# Refining an antibody against an archaeal GIY-YIG nuclease

The target is an archaeal GIY-YIG nuclease family protein, possibly just one domain of it, and the binder is an antibody Fv. All structures and binding outcomes here are computed predictions, not measurements.

Target sequence: MSEKKQKVERNYFRYTLKRGNKIVYFGITNNLKRRVSEHKQVGLKFTSMSKIGPAVSRQSALNWERSSKKKYKKSHKGELPEYSNR

Starting design: VH: QVQLQESGPGLVKPSETLSLTCTVSGGSISTPRSPWGWIRQPPGKGLEWIGSIFPTELTYYNPSLKSRVTISVDTSKNQFSLKMNSMTAADTAVYYCARIIYEFGEGPYSGLSLYLDYWGQGTLVTVSS VL: QSALTQPPSVSGAPGQRVAISCTGSSADTRARKDIHWYQQLPRTAPKLLIYGNSKRPSGVPDRFSGSQSGTSASLVITGLQPEDEADYFCQSYDSSTIRLVFGTGTKVTVL

The two are predicted to dock like this:
Amino acid sequence: MSEKKQKVERNYFRYTLKRGNKIVYFGITNNLKRRVSEHKQVGLKFTSMSKIGPAVSRQSALNWERSSKKKYKKSHKGELPEYSNR
Amino acid sequence: QVQLQESGPGLVKPSETLSLTCTVSGGSISTPRSPWGWIRQPPGKGLEWIGSIFPTELTYYNPSLKSRVTISVDTSKNQFSLKMNSMTAADTAVYYCARIIYEFGEGPYSGLSLYLDYWGQGTLVTVSS
Amino acid sequence: QSALTQPPSVSGAPGQRVAISCTGSSADTRARKDIHWYQQLPRTAPKLLIYGNSKRPSGVPDRFSGSQSGTSASLVITGLQPEDEADYFCQSYDSSTIRLVFGTGTKVTVL
Repeated sequence: MSEKKQKVERNYFRYTLKRGNKIVYFGITNNLKRRVSEHKQVGLKFTSMSKIGPAVSRQSALNWERSSKKKYKKSHKGELPEYSNR
Repeated sequence: QVQLQESGPGLVKPSETLSLTCTVSGGSISTPRSPWGWIRQPPGKGLEWIGSIFPTELTYYNPSLKSRVTISVDTSKNQFSLKMNSMTAADTAVYYCARIIYEFGEGPYSGLSLYLDYWGQGTLVTVSS
Repeated sequence: QSALTQPPSVSGAPGQRVAISCTGSSADTRARKDIHWYQQLPRTAPKLLIYGNSKRPSGVPDRFSGSQSGTSASLVITGLQPEDEADYFCQSYDSSTIRLVFGTGTKVTVL
């Protein structure tokens, strides 16, 4: 009965990087501040990072990332955002 | 598949400038997430990272070499280059170019991870004294 | 001032197991970072052997394995073969100095 009480850690954020109003990256992280720094360290050019909703489980964040890339490709001639990789 | 090939002189006189070029084939050097690097290896010794250039032309250099190294990209020729000033006998080495892959990890420290998945065959540069 | 220390050499007979350690010597290299491994056959360029501590690129036999614990990493070769005689280098990224750091290198000799 109580076997469904086990906790899935919800410490992952879903986010986008944008340049102006153009999405250039879909990502997930357990630390938004560190990840912004890492994106800048590798030279990505963006004007904002937008958090998508509250923190979720790692698996939920991964599912969202995959789904977001798939949806983006449908509306952009099969292309991923400029900085995203498969 | 991506291939890299170094080109440049095999012999450089002391105090002169080394110029090497890496030609990339089987892929585009303009890939936004793929940095490119230069590494050297003195004969019989270990590997030393010289520097890296990222897709936006952001560069990082080994602090011990930074004052005399420049790395640049020519996207129209699908090439990137190394210039190293003031060469000495200690700079005699095999010089390699390589593709760098970066990934984000999930550890409690920096999650950034960089490694070299394709290497050129290397070119020996001898600095004659 | 980052350094990754490896034993200068290890040896084993064909079929045996050898292990190569890779240990950080400064506070910056003691941080928990991914360790990558390269094999350099005689007179050839290095080749990526293990990345992300334990992942094998396509074409690398499963007798090569990697692991990391704390500030130390290990490359293990089981079923040692004559073609494994090579130099092996570990490598990490040091975010505090924004640099790639290679280990000192290990020569594997097959007896």

Numbering runs sequentially along each chain. Binder residues are labelled heavy or light, and unlabelled residues belong to the target.

In the starting design, heavy CDR-H3 lies along the target helix carrying Arg34, Arg35, Glu38, His39, Gln41 and Val42, and reaches across to Arg58. CDR-H2 covers the end of that helix and the loop after it, CDR-H1 meets Tyr83, and light CDR-L3 touches Gln41. Each variant is made from, and compared with, the best design so far, called the parent.

## 1. Heavy arginine 33 to lysine

The way I see it, heavy arginine 33 to lysine is a non-event for predicted binding. In CDR-H1, the arginine rests against Tyr83 and hydrogen-bonds to its backbone. Lysine gives that up and leans on Asn85 instead. This target loop apparently accepts either long, positive side chain. The parent stays.

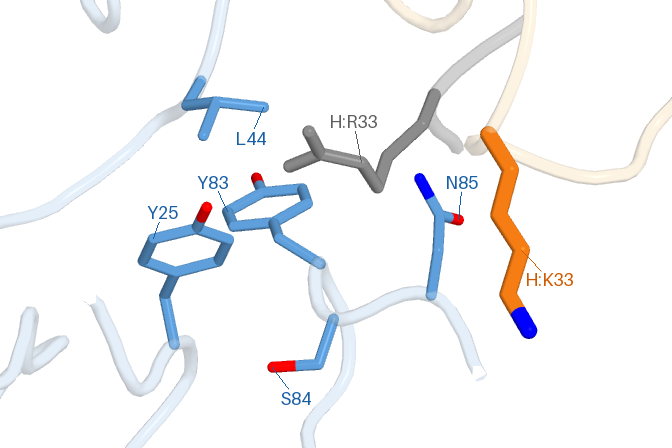
Heavy arginine 33 to lysine near Tyr83 and Asn85, with the old side chain gray, the new one orange and target residues blue. These views use one predicted model apiece and draw its polar contacts as dashes; the text goes by what most predictions agree on, which may be fewer bonds.

## 2. Heavy glycine 111 to tryptophan and leucine 112 to threonine

Honestly, the mutant with heavy glycine 111 to tryptophan and leucine 112 to threonine looks like a step backward in predicted binding. Both original CDR-H3 residues hydrogen-bond to Glu38 through their backbones, and the leucine covers Glu38, Gln41 and Val42. Tryptophan only grazes the helix, while threonine touches and hydrogen-bonds to Glu38 alone. The looser fit may outweigh new contacts near the target's C-terminus, but the two changes cannot be judged separately. Neither is kept.

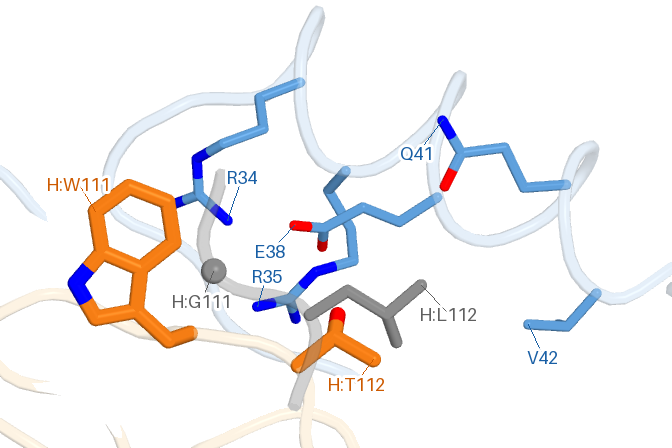
Heavy glycine 111 to tryptophan and leucine 112 to threonine beside Glu38, Gln41 and Val42.

## 3. Heavy phenylalanine 54 to leucine and tyrosine 109 to arginine

Heavy phenylalanine 54 to leucine and tyrosine 109 to arginine, when placed in the parent, shift predicted binding unfavorably. Leucine keeps the CDR-H2 contact with Val42, but nearby heavy Thr56 lets go of Gly43 and Lys45. In CDR-H3, the arginine, like the tyrosine, only brushes Arg34, where a like charge could be unwelcome. Either change might be responsible, and both are dropped.

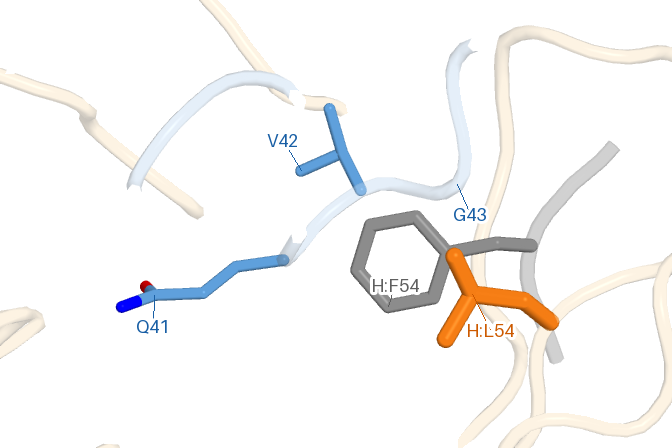
Heavy phenylalanine 54 to leucine near Gln41, Val42 and Gly43.

## 4. Heavy phenylalanine 104 to isoleucine

With heavy phenylalanine 104 to isoleucine, the modelled complex seems more loosely bound. The CDR-H3 ring spans Arg35, Glu38 and His39, whereas isoleucine reaches only Arg35. Heavy Ser110 gains a backbone hydrogen bond to Arg34, but the smaller side chain probably surrenders too much surface while offering no polar bonds of its own. Phenylalanine stays.

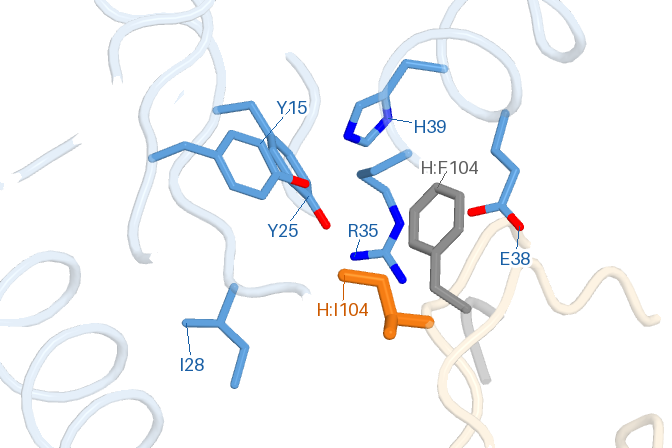
Heavy phenylalanine 104 to isoleucine near Arg35, Glu38 and His39.

## 5. Heavy leucine 112 to histidine

The thing to know about heavy leucine 112 to histidine is that it weakens the predicted interaction. Histidine still touches Glu38, but the backbone hydrogen bond to it is gone, as are the contacts with Gln41 and Val42. A flat, polar ring seems a poor substitute for leucine against the nonpolar Val42. The change is discarded.

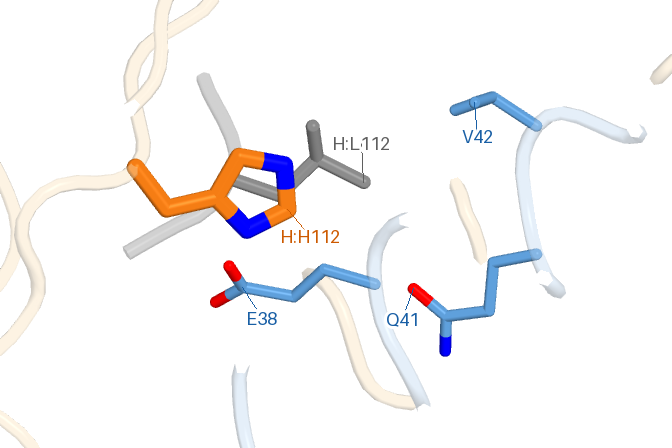
Heavy leucine 112 to histidine beside Glu38, Gln41 and Val42.

## 6. Heavy threonine 56 to valine

The way I see it, heavy threonine 56 to valine makes no real difference to predicted binding. The CDR-H2 threonine hydrogen-bonds to the Gly43 backbone and sits against Lys45. Valine has a similar shape but no hydroxyl, and it only skims both residues. That suggests the threonine's contacts contribute little in this parent, which is retained.

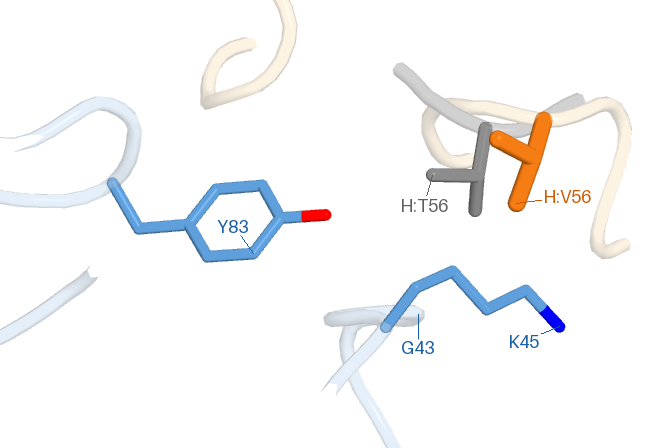
Heavy threonine 56 to valine near Gly43, Lys45 and Tyr83.

## 7. Heavy leucine 112 to valine

Honestly, the heavy leucine 112 to valine mutant looks like a setback for computed binding. Valine still meets Glu38 and Val42, but loses Gln41 and the backbone bond to Glu38. The hydrogen bonds from light Tyr93 to Gln41 and from heavy Thr56 to Gly43 also disappear. Being nonpolar is apparently not enough, and leucine's reach and shape may matter too. Leucine stays.

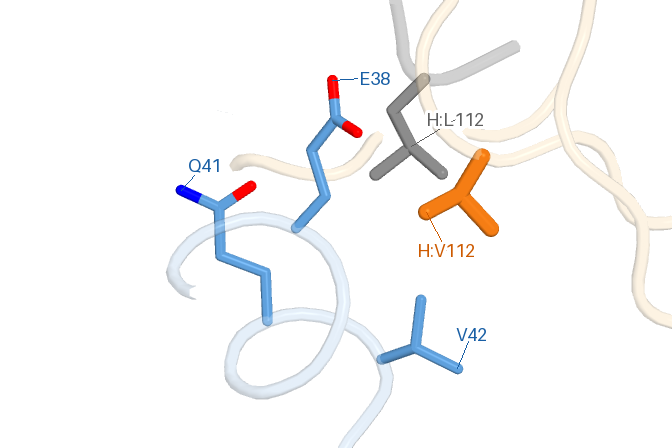
Heavy leucine 112 to valine beside Glu38, Gln41 and Val42.

## 8. Heavy phenylalanine 54 to tryptophan

Heavy phenylalanine 54 to tryptophan, once in the parent, moves predicted binding in an unfavorable direction. Both rings lie against Val42, so the extra bulk finds no new partner. Heavy Thr56 loses Lys45, while heavy Arg33 picks up Glu82. These small shifts do not clearly explain the result. The parent is kept.

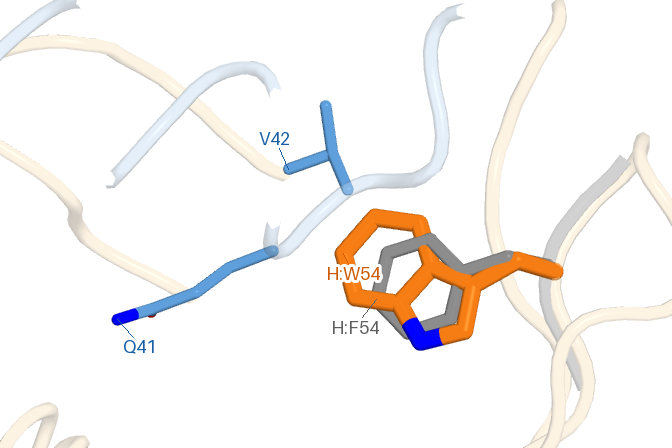
Heavy phenylalanine 54 to tryptophan near Gln41 and Val42.

## 9. Heavy leucine 112 to tyrosine

With heavy leucine 112 to tyrosine, the complex is predicted to be more loosely bound. Tyrosine keeps contact with Glu38 and Val42 and adds a hydrogen bond to Gln41. Yet, like histidine and valine, it loses the backbone bond to Glu38. Leucine may simply be the shape that seats this stretch of CDR-H3 best on the helix, and it stays.

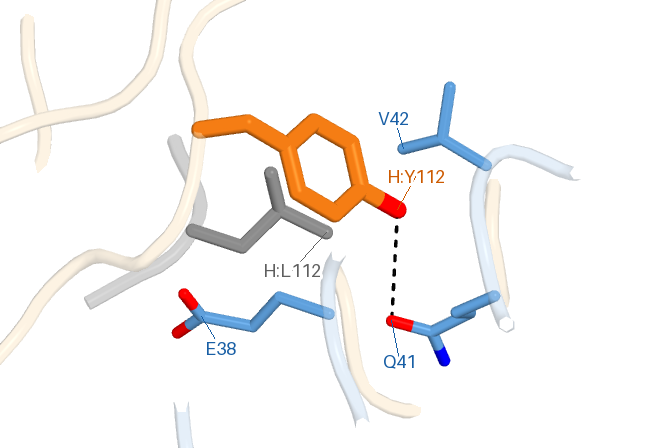
Heavy leucine 112 to tyrosine beside Glu38, Gln41 and Val42.

## 10. Heavy leucine 58 to alanine

The thing to know about heavy leucine 58 to alanine is that it weakens the modelled interaction. This CDR-H2 leucine only brushes Lys40, Gln41 and Gly43, and alanine makes no lasting contact at all. The antibody settles differently, gaining backbone bonds to Arg35 and Arg58 but losing the heavy Thr56 bond to Gly43. Even a lightly touching side chain may help position the binder. Leucine is retained.

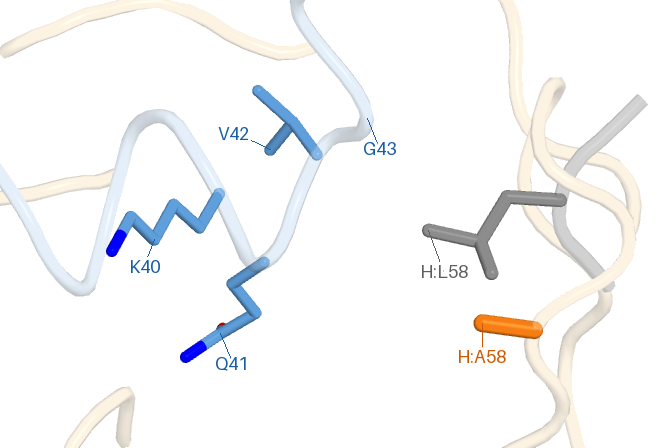
Heavy leucine 58 to alanine near Lys40, Gln41, Val42 and Gly43.

## 11. Heavy tyrosine 60 to lysine

The way I see it, heavy tyrosine 60 to lysine is a gain for predicted binding. The CDR-H2 tyrosine presses against Gln41 and hydrogen-bonds to its backbone, whereas lysine hardly reaches it. The new contacts appear in CDR-H3: heavy Tyr102 hydrogen-bonds to the Tyr83 backbone and, through its own backbone, to Asn85, and the heavy Gly105 backbone bonds to Arg34. Removing the ring may let that loop settle more favorably. This variant becomes the parent.

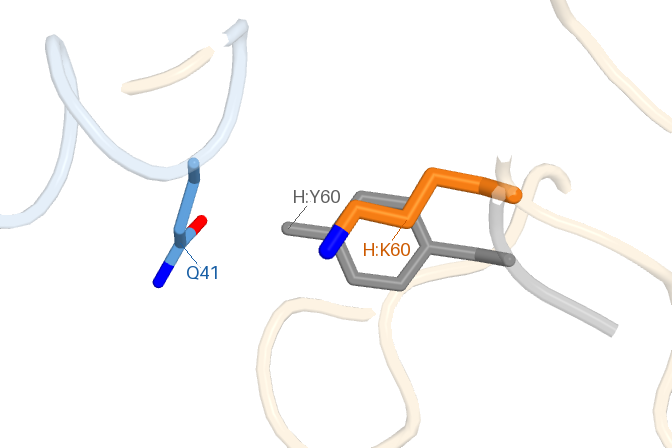
Heavy tyrosine 60 to lysine beside Gln41.

## 12. Heavy phenylalanine 104 to serine

Honestly, the heavy phenylalanine 104 to serine mutant looks like a wash for predicted binding. In this parent, the ring touches Tyr25, Arg35, Glu38 and His39. Serine instead hydrogen-bonds to Arg35 and the Ile28 backbone, while its own backbone bonds to Tyr25. The antibody repositions, gaining CDR-H1 contact with Asn85 but losing bonds from heavy Tyr102 and Gly105. Polar bonds, which isoleucine's side chain cannot make, may offset the lost ring, though that variant had a different parent. Phenylalanine stays.

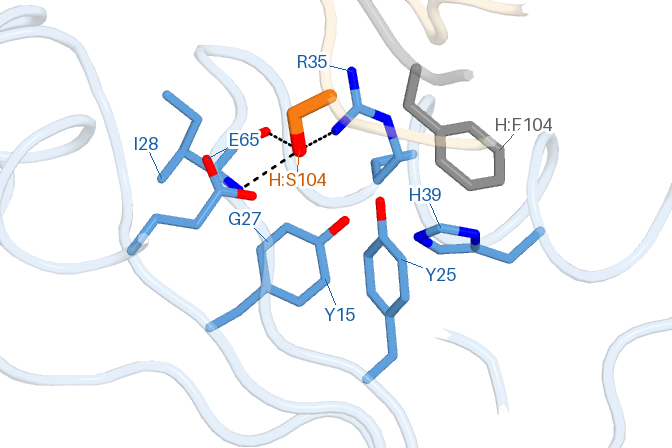
Heavy phenylalanine 104 to serine near Tyr25, Ile28, Arg35 and His39.

## 13. Heavy threonine 56 to asparagine and glutamate 106 to aspartate

Heavy threonine 56 to asparagine and glutamate 106 to aspartate, when placed in the parent, shift predicted binding favorably. Asparagine keeps the Gly43 bond and Lys45 contact, and its amide adds a hydrogen bond to Tyr83.

In this parent, the CDR-H3 glutamate lies by Tyr12, Thr29 and Asn30 and forms salt bridges with Arg34 and Arg35. The shorter aspartate pairs with Arg58 instead and hydrogen-bonds to Tyr12. Heavy Arg33 also gains a salt bridge with Glu82, heavy Leu58 reaches Val42 and heavy Phe104 reaches Leu44, although light Tyr93 loses its Gln41 bond. Neither change can be credited alone, and both pass into the new parent.

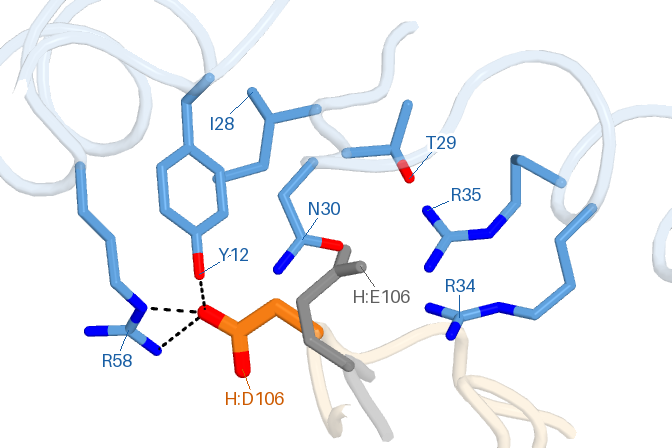
Heavy glutamate 106 to aspartate among Tyr12, Arg34, Arg35 and Arg58.

## 14. Heavy leucine 58 to tyrosine

With heavy leucine 58 to tyrosine, the modelled complex seems less tightly bound. Leucine now rests on Val42 and Gly43, but tyrosine keeps only Gly43. Around Gln41, heavy Leu112 and light Tyr93 regain contact while light Ile98 loses it. Since alanine also fared worse, this spot seems to suit a medium-sized aliphatic side chain. The change is dropped.

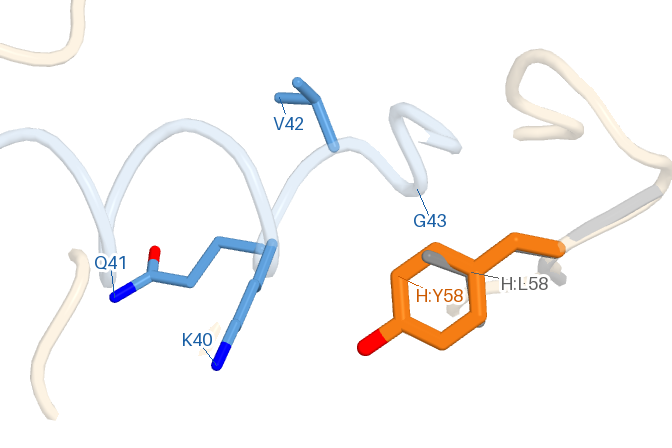
Heavy leucine 58 to tyrosine near Gln41, Val42 and Gly43.

## 15. Heavy glycine 107 to serine

The thing to know about heavy glycine 107 to serine is that it leaves the predicted interaction essentially alone. This CDR-H3 position hydrogen-bonds to Arg34 through its backbone, which serine does equally well. A few contacts with Val42 and Leu44 fade elsewhere, at no apparent cost. The parent keeps its glycine.

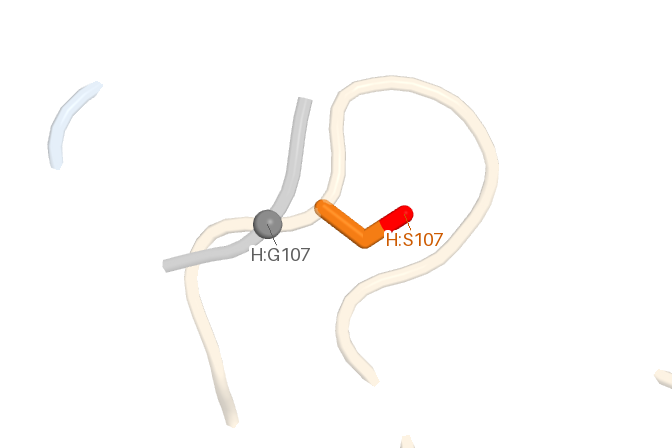
Heavy glycine 107 to serine, with no target residue close enough to be drawn.

## 16. Heavy tyrosine 102 to phenylalanine and glycine 107 to serine

The way I see it, pairing heavy tyrosine 102 to phenylalanine with glycine 107 to serine is a loss for predicted binding. Serine again keeps the Arg34 bond. Phenylalanine retains the tyrosine's Leu44 contact and adds Val42, but without a hydroxyl it cannot bond to the Tyr83 backbone. The bonds from its backbone to Asn85 and from heavy Asn56 to Tyr83 also go. Because serine alone was neutral in this parent, the missing hydroxyl is the likelier cause. Neither change is kept.

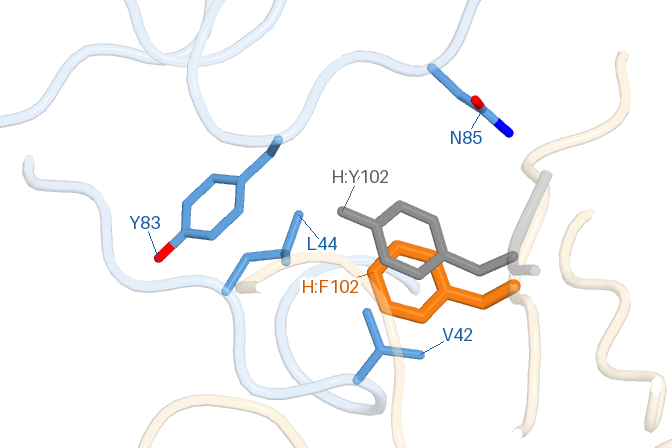
Heavy tyrosine 102 to phenylalanine near Val42, Leu44, Tyr83 and Asn85.

## The resulting design

The best design is variant 13, carrying heavy tyrosine 60 to lysine, threonine 56 to asparagine and glutamate 106 to aspartate. It is predicted to bind far better than the starting design, and its interface is modelled with confidence.

Final design: VH: QVQLQESGPGLVKPSETLSLTCTVSGGSISTPRSPWGWIRQPPGKGLEWIGSIFPNELTKYNPSLKSRVTISVDTSKNQFSLKMNSMTAADTAVYYCARIIYEFGDGPYSGLSLYLDYWGQGTLVTVSS VL: QSALTQPPSVSGAPGQRVAISCTGSSADTRARKDIHWYQQLPRTAPKLLIYGNSKRPSGVPDRFSGSQSGTSASLVITGLQPEDEADYFCQSYDSSTIRLVFGTGTKVTVL

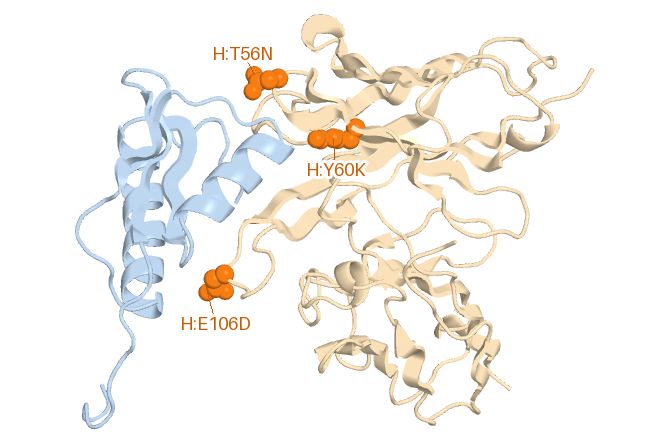
The whole final complex, with the target pale blue, the binder pale orange and side chains that differ from the start as orange spheres.

## What this target wants

The predictions favor a close fit along the helix from Arg34 to Val42. Heavy Gly105, Gly107 and Gly111 provide backbone bonds to Arg35, Arg34 and Glu38, and heavy Phe104 spreads its ring across the helix. Around Val42, the preferred side chains are phenylalanine at heavy 54 and leucines at heavy 58 and 112. Light Ser95 and Ile98 meet Gln41, where heavy 60 does better as a lightly touching lysine than as tyrosine.

At the edges, they favor polar partners. Heavy Tyr102 offers its hydroxyl to the Tyr83 backbone, and heavy Arg33 pairs with Glu82. Heavy Asn56, bridging Gly43 and Tyr83, and heavy Asp106, facing Tyr12 and Arg58, are supported as a pair.

The predictions argue against replacing heavy Leu112, shrinking or enlarging heavy Leu58, and using tryptophan at heavy 54 or isoleucine at heavy 104. Removing the heavy Tyr102 hydroxyl is probably costly too. Lysine at heavy 33, valine at heavy 56 and serine at heavy 104 or 107 are tolerated in the parents tested, but bring no predicted gain.